# Reshaping a nanobody against a tetratricopeptide repeat protein

The starting design is a 116-residue nanobody that sits against a mostly helical patch of its target, a tetratricopeptide repeat protein from Pseudomonadota. All structures and binding effects here are model predictions, and experiments might show something different.

Target: DNADIYNSRCWLRATTGTDLKGALEDCNNSLKLKPDEANTLDSRGLVNTKLGLYDKAVADYSAALKLKETAGALYGRGLAKRLGGDKEGGDIDIARAVKIDANVGKDYSSYGL

Starting binder: EVQLVESGGGQVETGGSLRLSCQASGSLSSLKFVAWFRQRPGKEREFVATIFIKSSITTYGSSVKGRFTISRDNAKSTVYLQMNSLKPEDTAVYYCYAFYSRRNSWGQGTQVTVSS

In silico complex, binder last:
Amino acid sequence: DNADIYNSRCWLRATTGTDLKGALEDCNNSLKLKPDEANTLDSRGLVNTKLGLYDKAVADYSAALKLKETAGALYGRGLAKRLGGDKEGGDIDIARAVKIDANVGKDYSSYGL
Amino acid sequence: EVQLVESGGGQVETGGSLRLSCQASGSLSSLKFVAWFRQRPGKEREFVATIFIKSSITTYGSSVKGRFTISRDNAKSTVYLQMNSLKPEDTAVYYCYAFYSRRNSWGQGTQVTVSS
């Protein structure tokens, strides 16, 4: 369906860094169709992190975590917090993420972070 | 984890054509989409084309639209990039990319060289 296509393209653009404004539009369109999708909120968090919009990234990851606790969203929120100036809060999120999935840092390195 | 192997690269004259192949280690049906990216000399990797496996919807980068066509053969677990009307600026290493279950895979790349 259209929401899945938008989220998938958002993720493609976010992880490769090839069109972050387009990625943001894709994630927004996906969320208009399915507002409470943890995967899409996670994806938009990554887009906002790469755009330097750290407060927005933290909000997106927090909304995703409210729906479903995942290592990916915790790690992403942790990075966004650190980049936005909250090193201690970020480290707490990162430590929790690694406890859930020891490989999550490698995943994020593959995304260019 | 899905393995991707690109082939079909080579040298071709301006105006010529090449067809790239990307063979996946498992069924294409397990993937959400497959894409081609390229890295031109001294440039960052850039998007070329995507095919969404379930819907068969395709999208293209503006510099290749109308000249390149992405397609697939499910029986061979292979995605193709037909490149027509090639220009010297299409010279690059072309990479296959797949997205599945929040993970991604990259191939090792295949060189395309377009001579003047």

Numbering runs sequentially along each chain rather than following an antibody scheme. The binder's F33, A35, F37, F47 and Y97 gather around target L12, while its F37, Y97 and W106 cover T16. In CDR2, binder F52 and I57 meet target I5. In CDR3, F99 rests on target W11, and R102 and R103 pair with target D42 and D107. Each round mutates the running best, initially this design.

## Round 1: R102→Q

Binder R102 forms a salt bridge with target D42. R102→Q is predicted to fall below the running best. No reliable pose emerges, but glutamine is neutral, so losing the charge pair is a plausible cause.

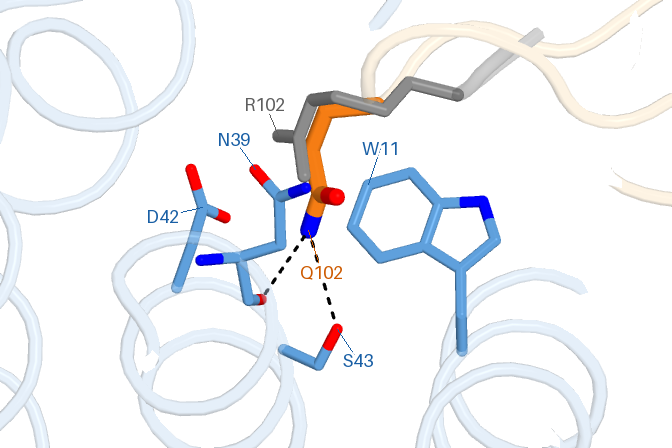
R102→Q near target W11, N39, D42 and S43, with the old side chain gray, the new one orange and target residues blue. These views use one predicted model apiece and draw its polar contacts as dashes; the text follows the consensus of the predictions, so the two can differ.

## Round 2: F33→L

In CDR1, binder F33 lies against target S8 and L12. The computed binding call for F33→L is a gain, and the mutation is carried forward. Leucine only grazes those residues, while binder R102 now leans on target W11. A smaller side chain may let the surfaces settle together better.

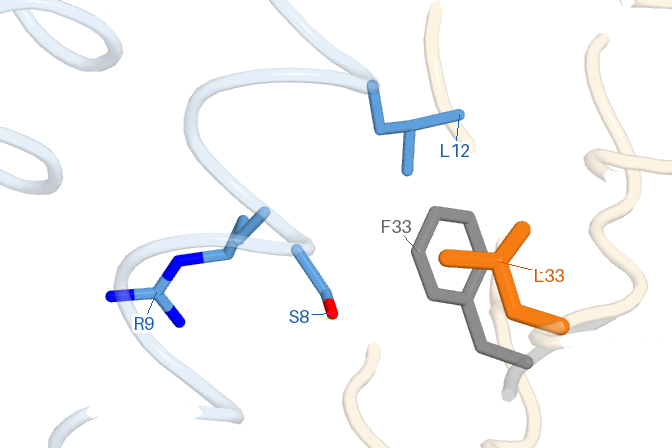
F33→L beside target S8, R9 and L12.

## Round 3: F52→M

Binder F52 covers target I5 and S8. In silico, F52→M should lower affinity. Methionine keeps S8 but lets go of I5, and binder K32 loses a hydrogen bond to S8. The broad ring probably covers this stretch of helix better than a slender chain.

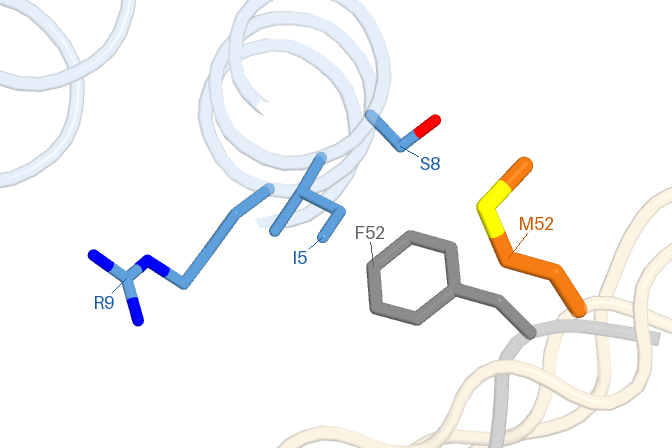
F52→M with target I5, S8 and R9.

## Round 4: R102→H

Besides pairing with target D42, binder R102 now touches W11 and hydrogen-bonds to Y111 through the backbone. In the R102→H variant, the predicted interaction is greatly weakened, with no trustworthy pose. Histidine is shorter and mostly uncharged, so it is probably a poor partner for D42.

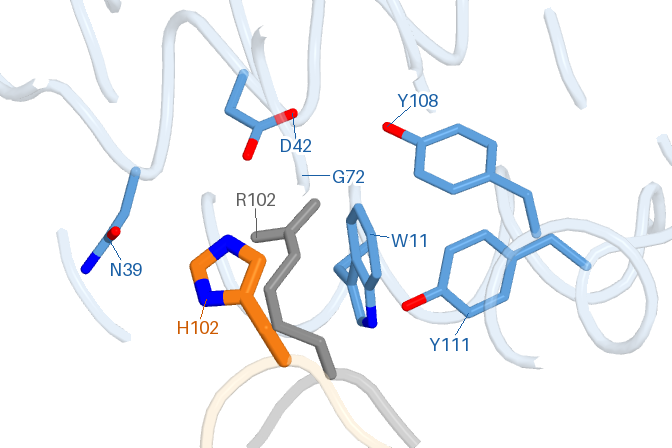
R102→H among target W11, N39, D42 and Y111.

## Round 5: L33→F and A35→Y

Binder L33 brushes target S8 and L12, and its CDR1 neighbor A35 brushes L12. Against the running best, L33→F with A35→Y is predicted to make a far poorer binder. The placement becomes uncertain. Two added rings may crowd L12, though this round cannot apportion the blame.

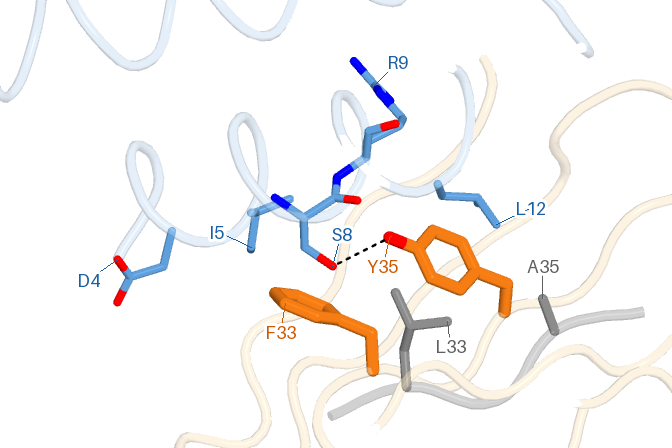
L33→F and A35→Y near target I5, S8, R9 and L12.

## Round 6: I57→Y

Binder I57 rests on target I5. Modelling places I57→Y about level with the running best, so isoleucine stays. Tyrosine meets the same residue, and its extra bulk appears to add nothing.

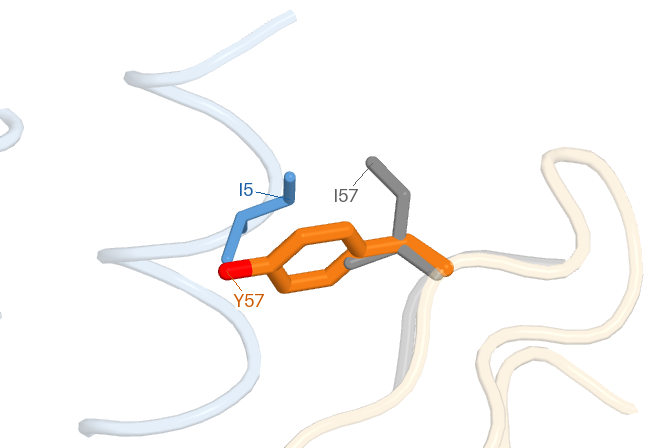
I57→Y next to target I5.

## Round 7: L33→I

Binder L33 makes light contact with target S8 and L12. The predicted call for L33→I is essentially no change, and leucine stays. Isoleucine sits against S8, binder R102 moves closer to target D42, and binder N104 gains a hydrogen bond to W11. Meanwhile, binder K32 and I57 lose their hold on S8 and I5, respectively, so the shifts may cancel.

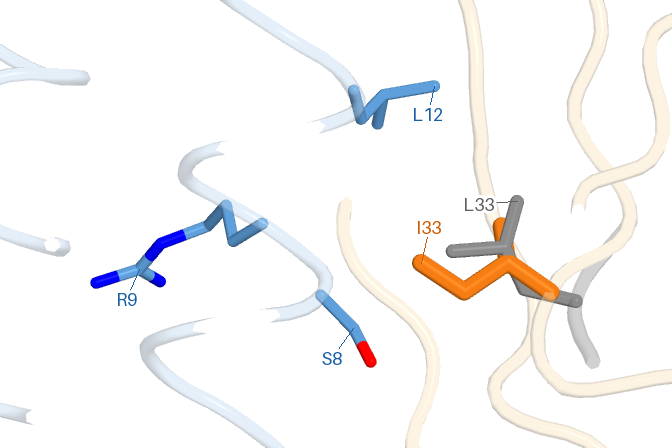
L33→I beside target S8, R9 and L12.

## Round 8: K32→Q and N104→Q

In CDR1, binder K32 hydrogen-bonds to target S8, while N104 in CDR3 skims target T15, S110 and Y111. In silico, K32→Q with N104→Q should reduce affinity. With no dependable pose, neither the lost charge nor the longer amide can be singled out.

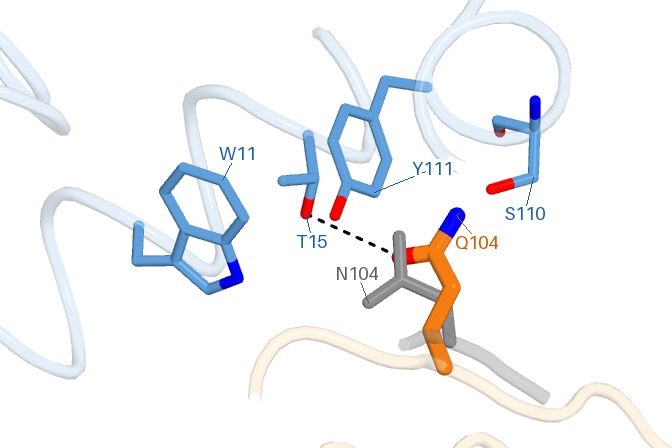
N104→Q near target W11, T15, S110 and Y111.

## Round 9: R103→K

Binder R103 makes a salt bridge with target D107. In the R103→K variant, the modelled interaction is roughly preserved, and arginine stays. Lysine keeps the bridge, suggesting that either positive side chain serves. The bond from binder K32 to target S8 disappears at no evident cost.

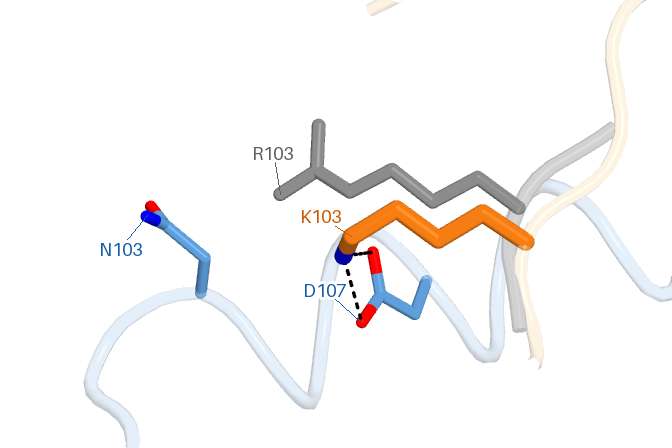
R103→K with target N103 and D107.

## Round 10: F99→E

Binder F99 lies against target W11. F99→E is predicted to leave a much poorer binder than the running best. No convincing pose is found. Glutamate would put a charge against the tryptophan's largely nonpolar surface, which probably suits a ring much better.

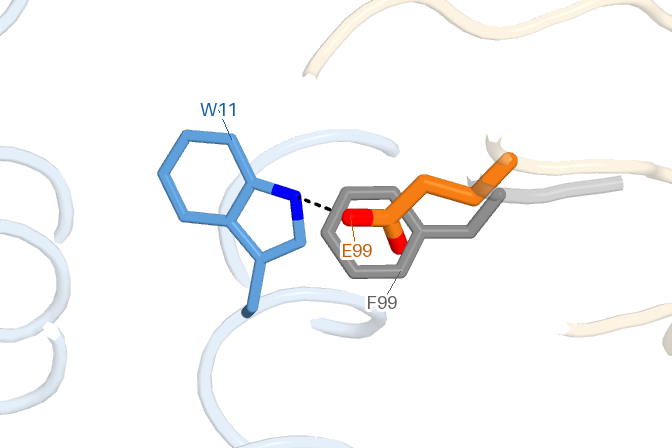
F99→E beside target W11.

## Round 11: Y97→F and R102→K

In CDR3, binder Y97 covers target L12 and T16 and hydrogen-bonds to T15, while R102 engages W11, D42 and Y111. Modelling puts Y97→F with R102→K far above the running best, and both are carried forward.

F97 keeps L12 and T16 but gives up the bond to T15. K102 retains arginine's partners and adds hydrogen bonds to target S43 and to N39, including its backbone. Elsewhere, binder L33 and F99 settle onto target S8, and binder N104 bonds to W11, while binder K32 loses its bond to S8 and F47 leaves L12. Lysine's compact charged tip may fit this polar site better, but neither mutation is tested alone, so the credit belongs to the pair.

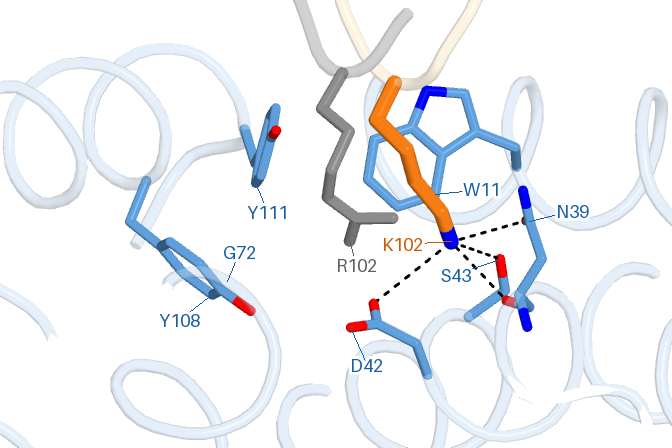
R102→K among target W11, N39, D42, S43 and Y111.

## Round 12: K102→S

Binder K102 reaches past target W11 and Y111 to N39, D42 and S43. The computed call for K102→S is a large loss. Serine only brushes W11, N39 and Y111, and the salt bridge is gone. As with glutamine and histidine, the likely shortfall is in reach and positive charge.

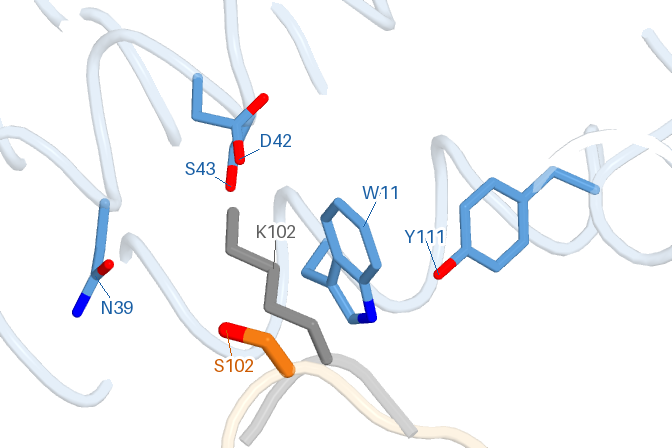
K102→S with target W11, N39, D42, S43 and Y111.

## Round 13: I57→A

By now, binder I57 only grazes target I5. In silico, I57→A should leave affinity about the same, so isoleucine remains. Alanine grazes I5 too. With both larger and smaller replacements tolerated, this position seems to contribute little.

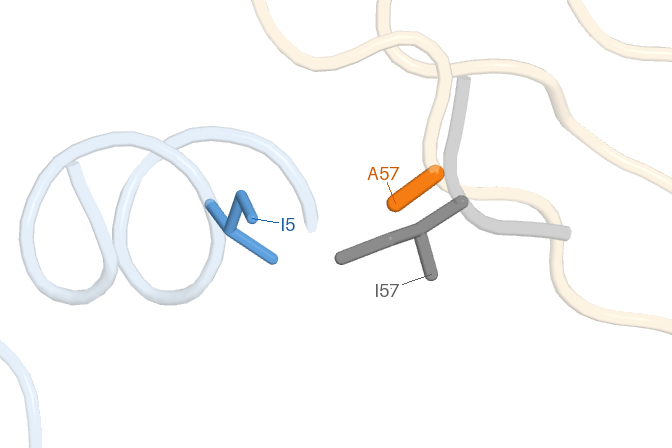
I57→A next to target I5.

## Round 14: F99→G

Binder F99 now spans target S8 and W11. In the F99→G variant, predicted binding is sharply weakened. Glycine makes no lasting contact, and binder K102 loses a hydrogen bond to target N39. The ring probably both supplies packing and steadies CDR3.

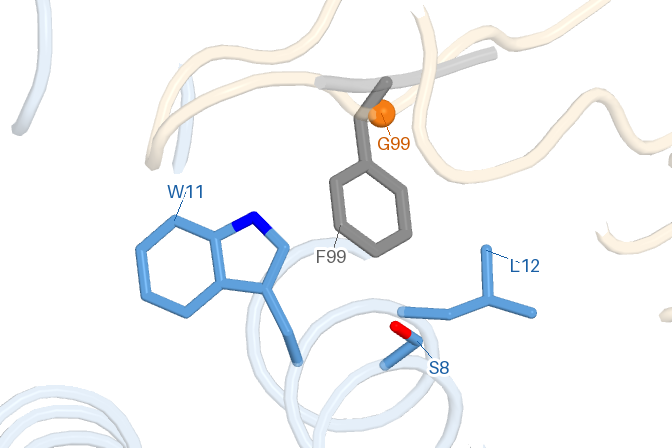
F99→G near target S8, W11 and L12.

## Round 15: F97→S

Binder F97 sits on target L12 and T16. Against the running best, F97→S is expected to give a far weaker binder. The pose is unresolved, but a small polar side chain would presumably leave this greasy patch uncovered.

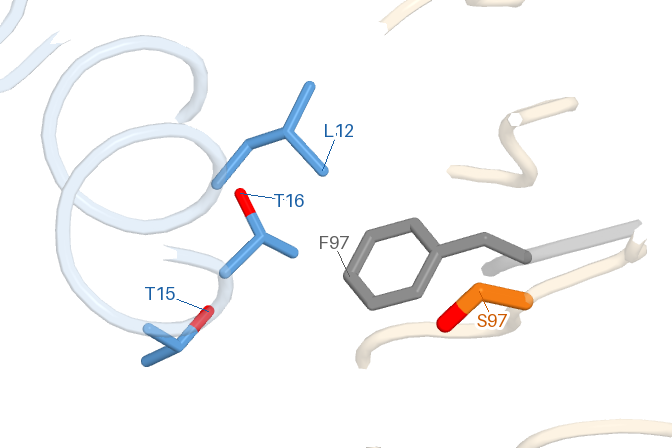
F97→S beside target L12, T15 and T16.

## Round 16: N104→I

Binder N104 hydrogen-bonds to target W11 and T15. The prediction places N104→I above the running best, and the mutation is kept. Isoleucine nestles against target T15, S110 and Y111, and binder K102 gains a backbone hydrogen bond to W11. Nonpolar packing seems worth more here than the amide's bonds, which water could equally supply.

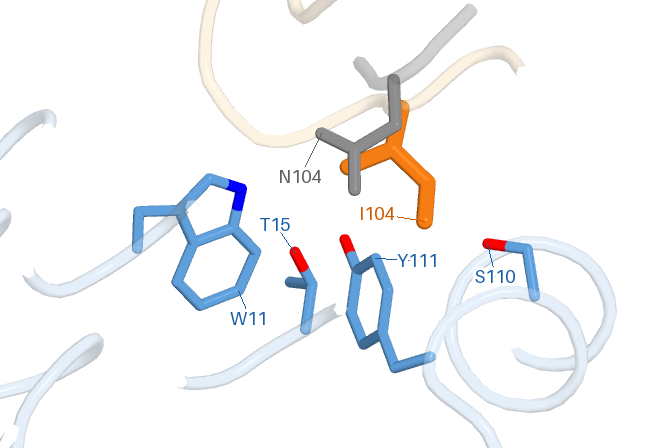
N104→I among target W11, T15, S110 and Y111.

## Round 17: F97→W

Binder F97 covers target L12 and T16. The computed call for F97→W is a heavy loss. Tryptophan reaches the same residues, and binder F47 regains L12. However, binder K32 loses a salt bridge to target D4, L33 comes off L12, and F52 comes off R9. The larger ring may nudge CDR1 and CDR2 away from the helix.

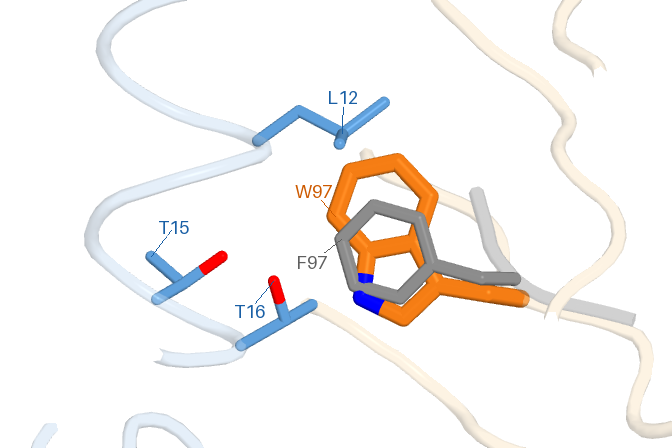
F97→W beside target L12, T15 and T16.

## The resulting design

The best design overall comes from round 16 and carries F33→L, Y97→F, R102→K and N104→I. It is predicted to bind far better than the start, with a confidently modelled interface.

Final binder: EVQLVESGGGQVETGGSLRLSCQASGSLSSLKLVAWFRQRPGKEREFVATIFIKSSITTYGSSVKGRFTISRDNAKSTVYLQMNSLKPEDTAVYYCFAFYSKRISWGQGTQVTVSS

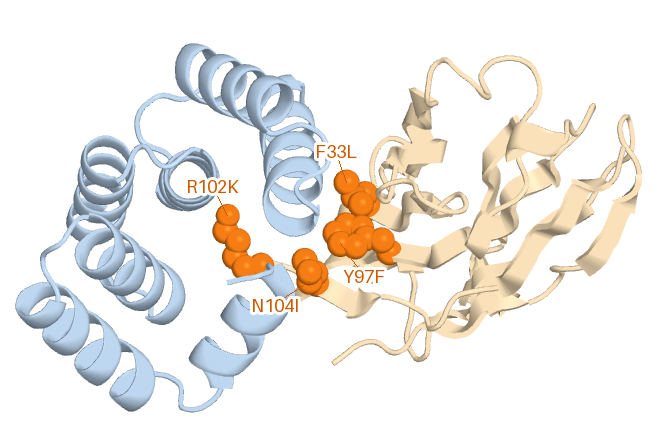
The whole final complex, with the target pale blue, the binder pale orange and side chains that differ from the start as orange spheres.

## What this target wants

The predictions favor well-fitted nonpolar cover along the target helix from I5 to T16. That means phenylalanine at binder 97 over L12 and T16, at 99 against S8 and W11, and at 52 across I5, S8 and R9. Position 33 prefers leucine or isoleucine, and 104 favors isoleucine against target T15, S110 and Y111. Framework F37 and W106 add contacts but were never varied.

They also favor positive charges facing the target's aspartates. Binder 102 needs a long, positive side chain, with lysine in the best design meeting target N39, D42 and S43. Arginine or lysine serves at binder 103 opposite D107, and binder K32 pairs with D4, though its individual worth is untested. Position 57 is forgiving.

The changes they disfavor are shorter, neutral residues at 102, glutamate or glycine at 99, methionine at 52, and rings at 33 and 35 together. At 97, serine appears too small and tryptophan too large.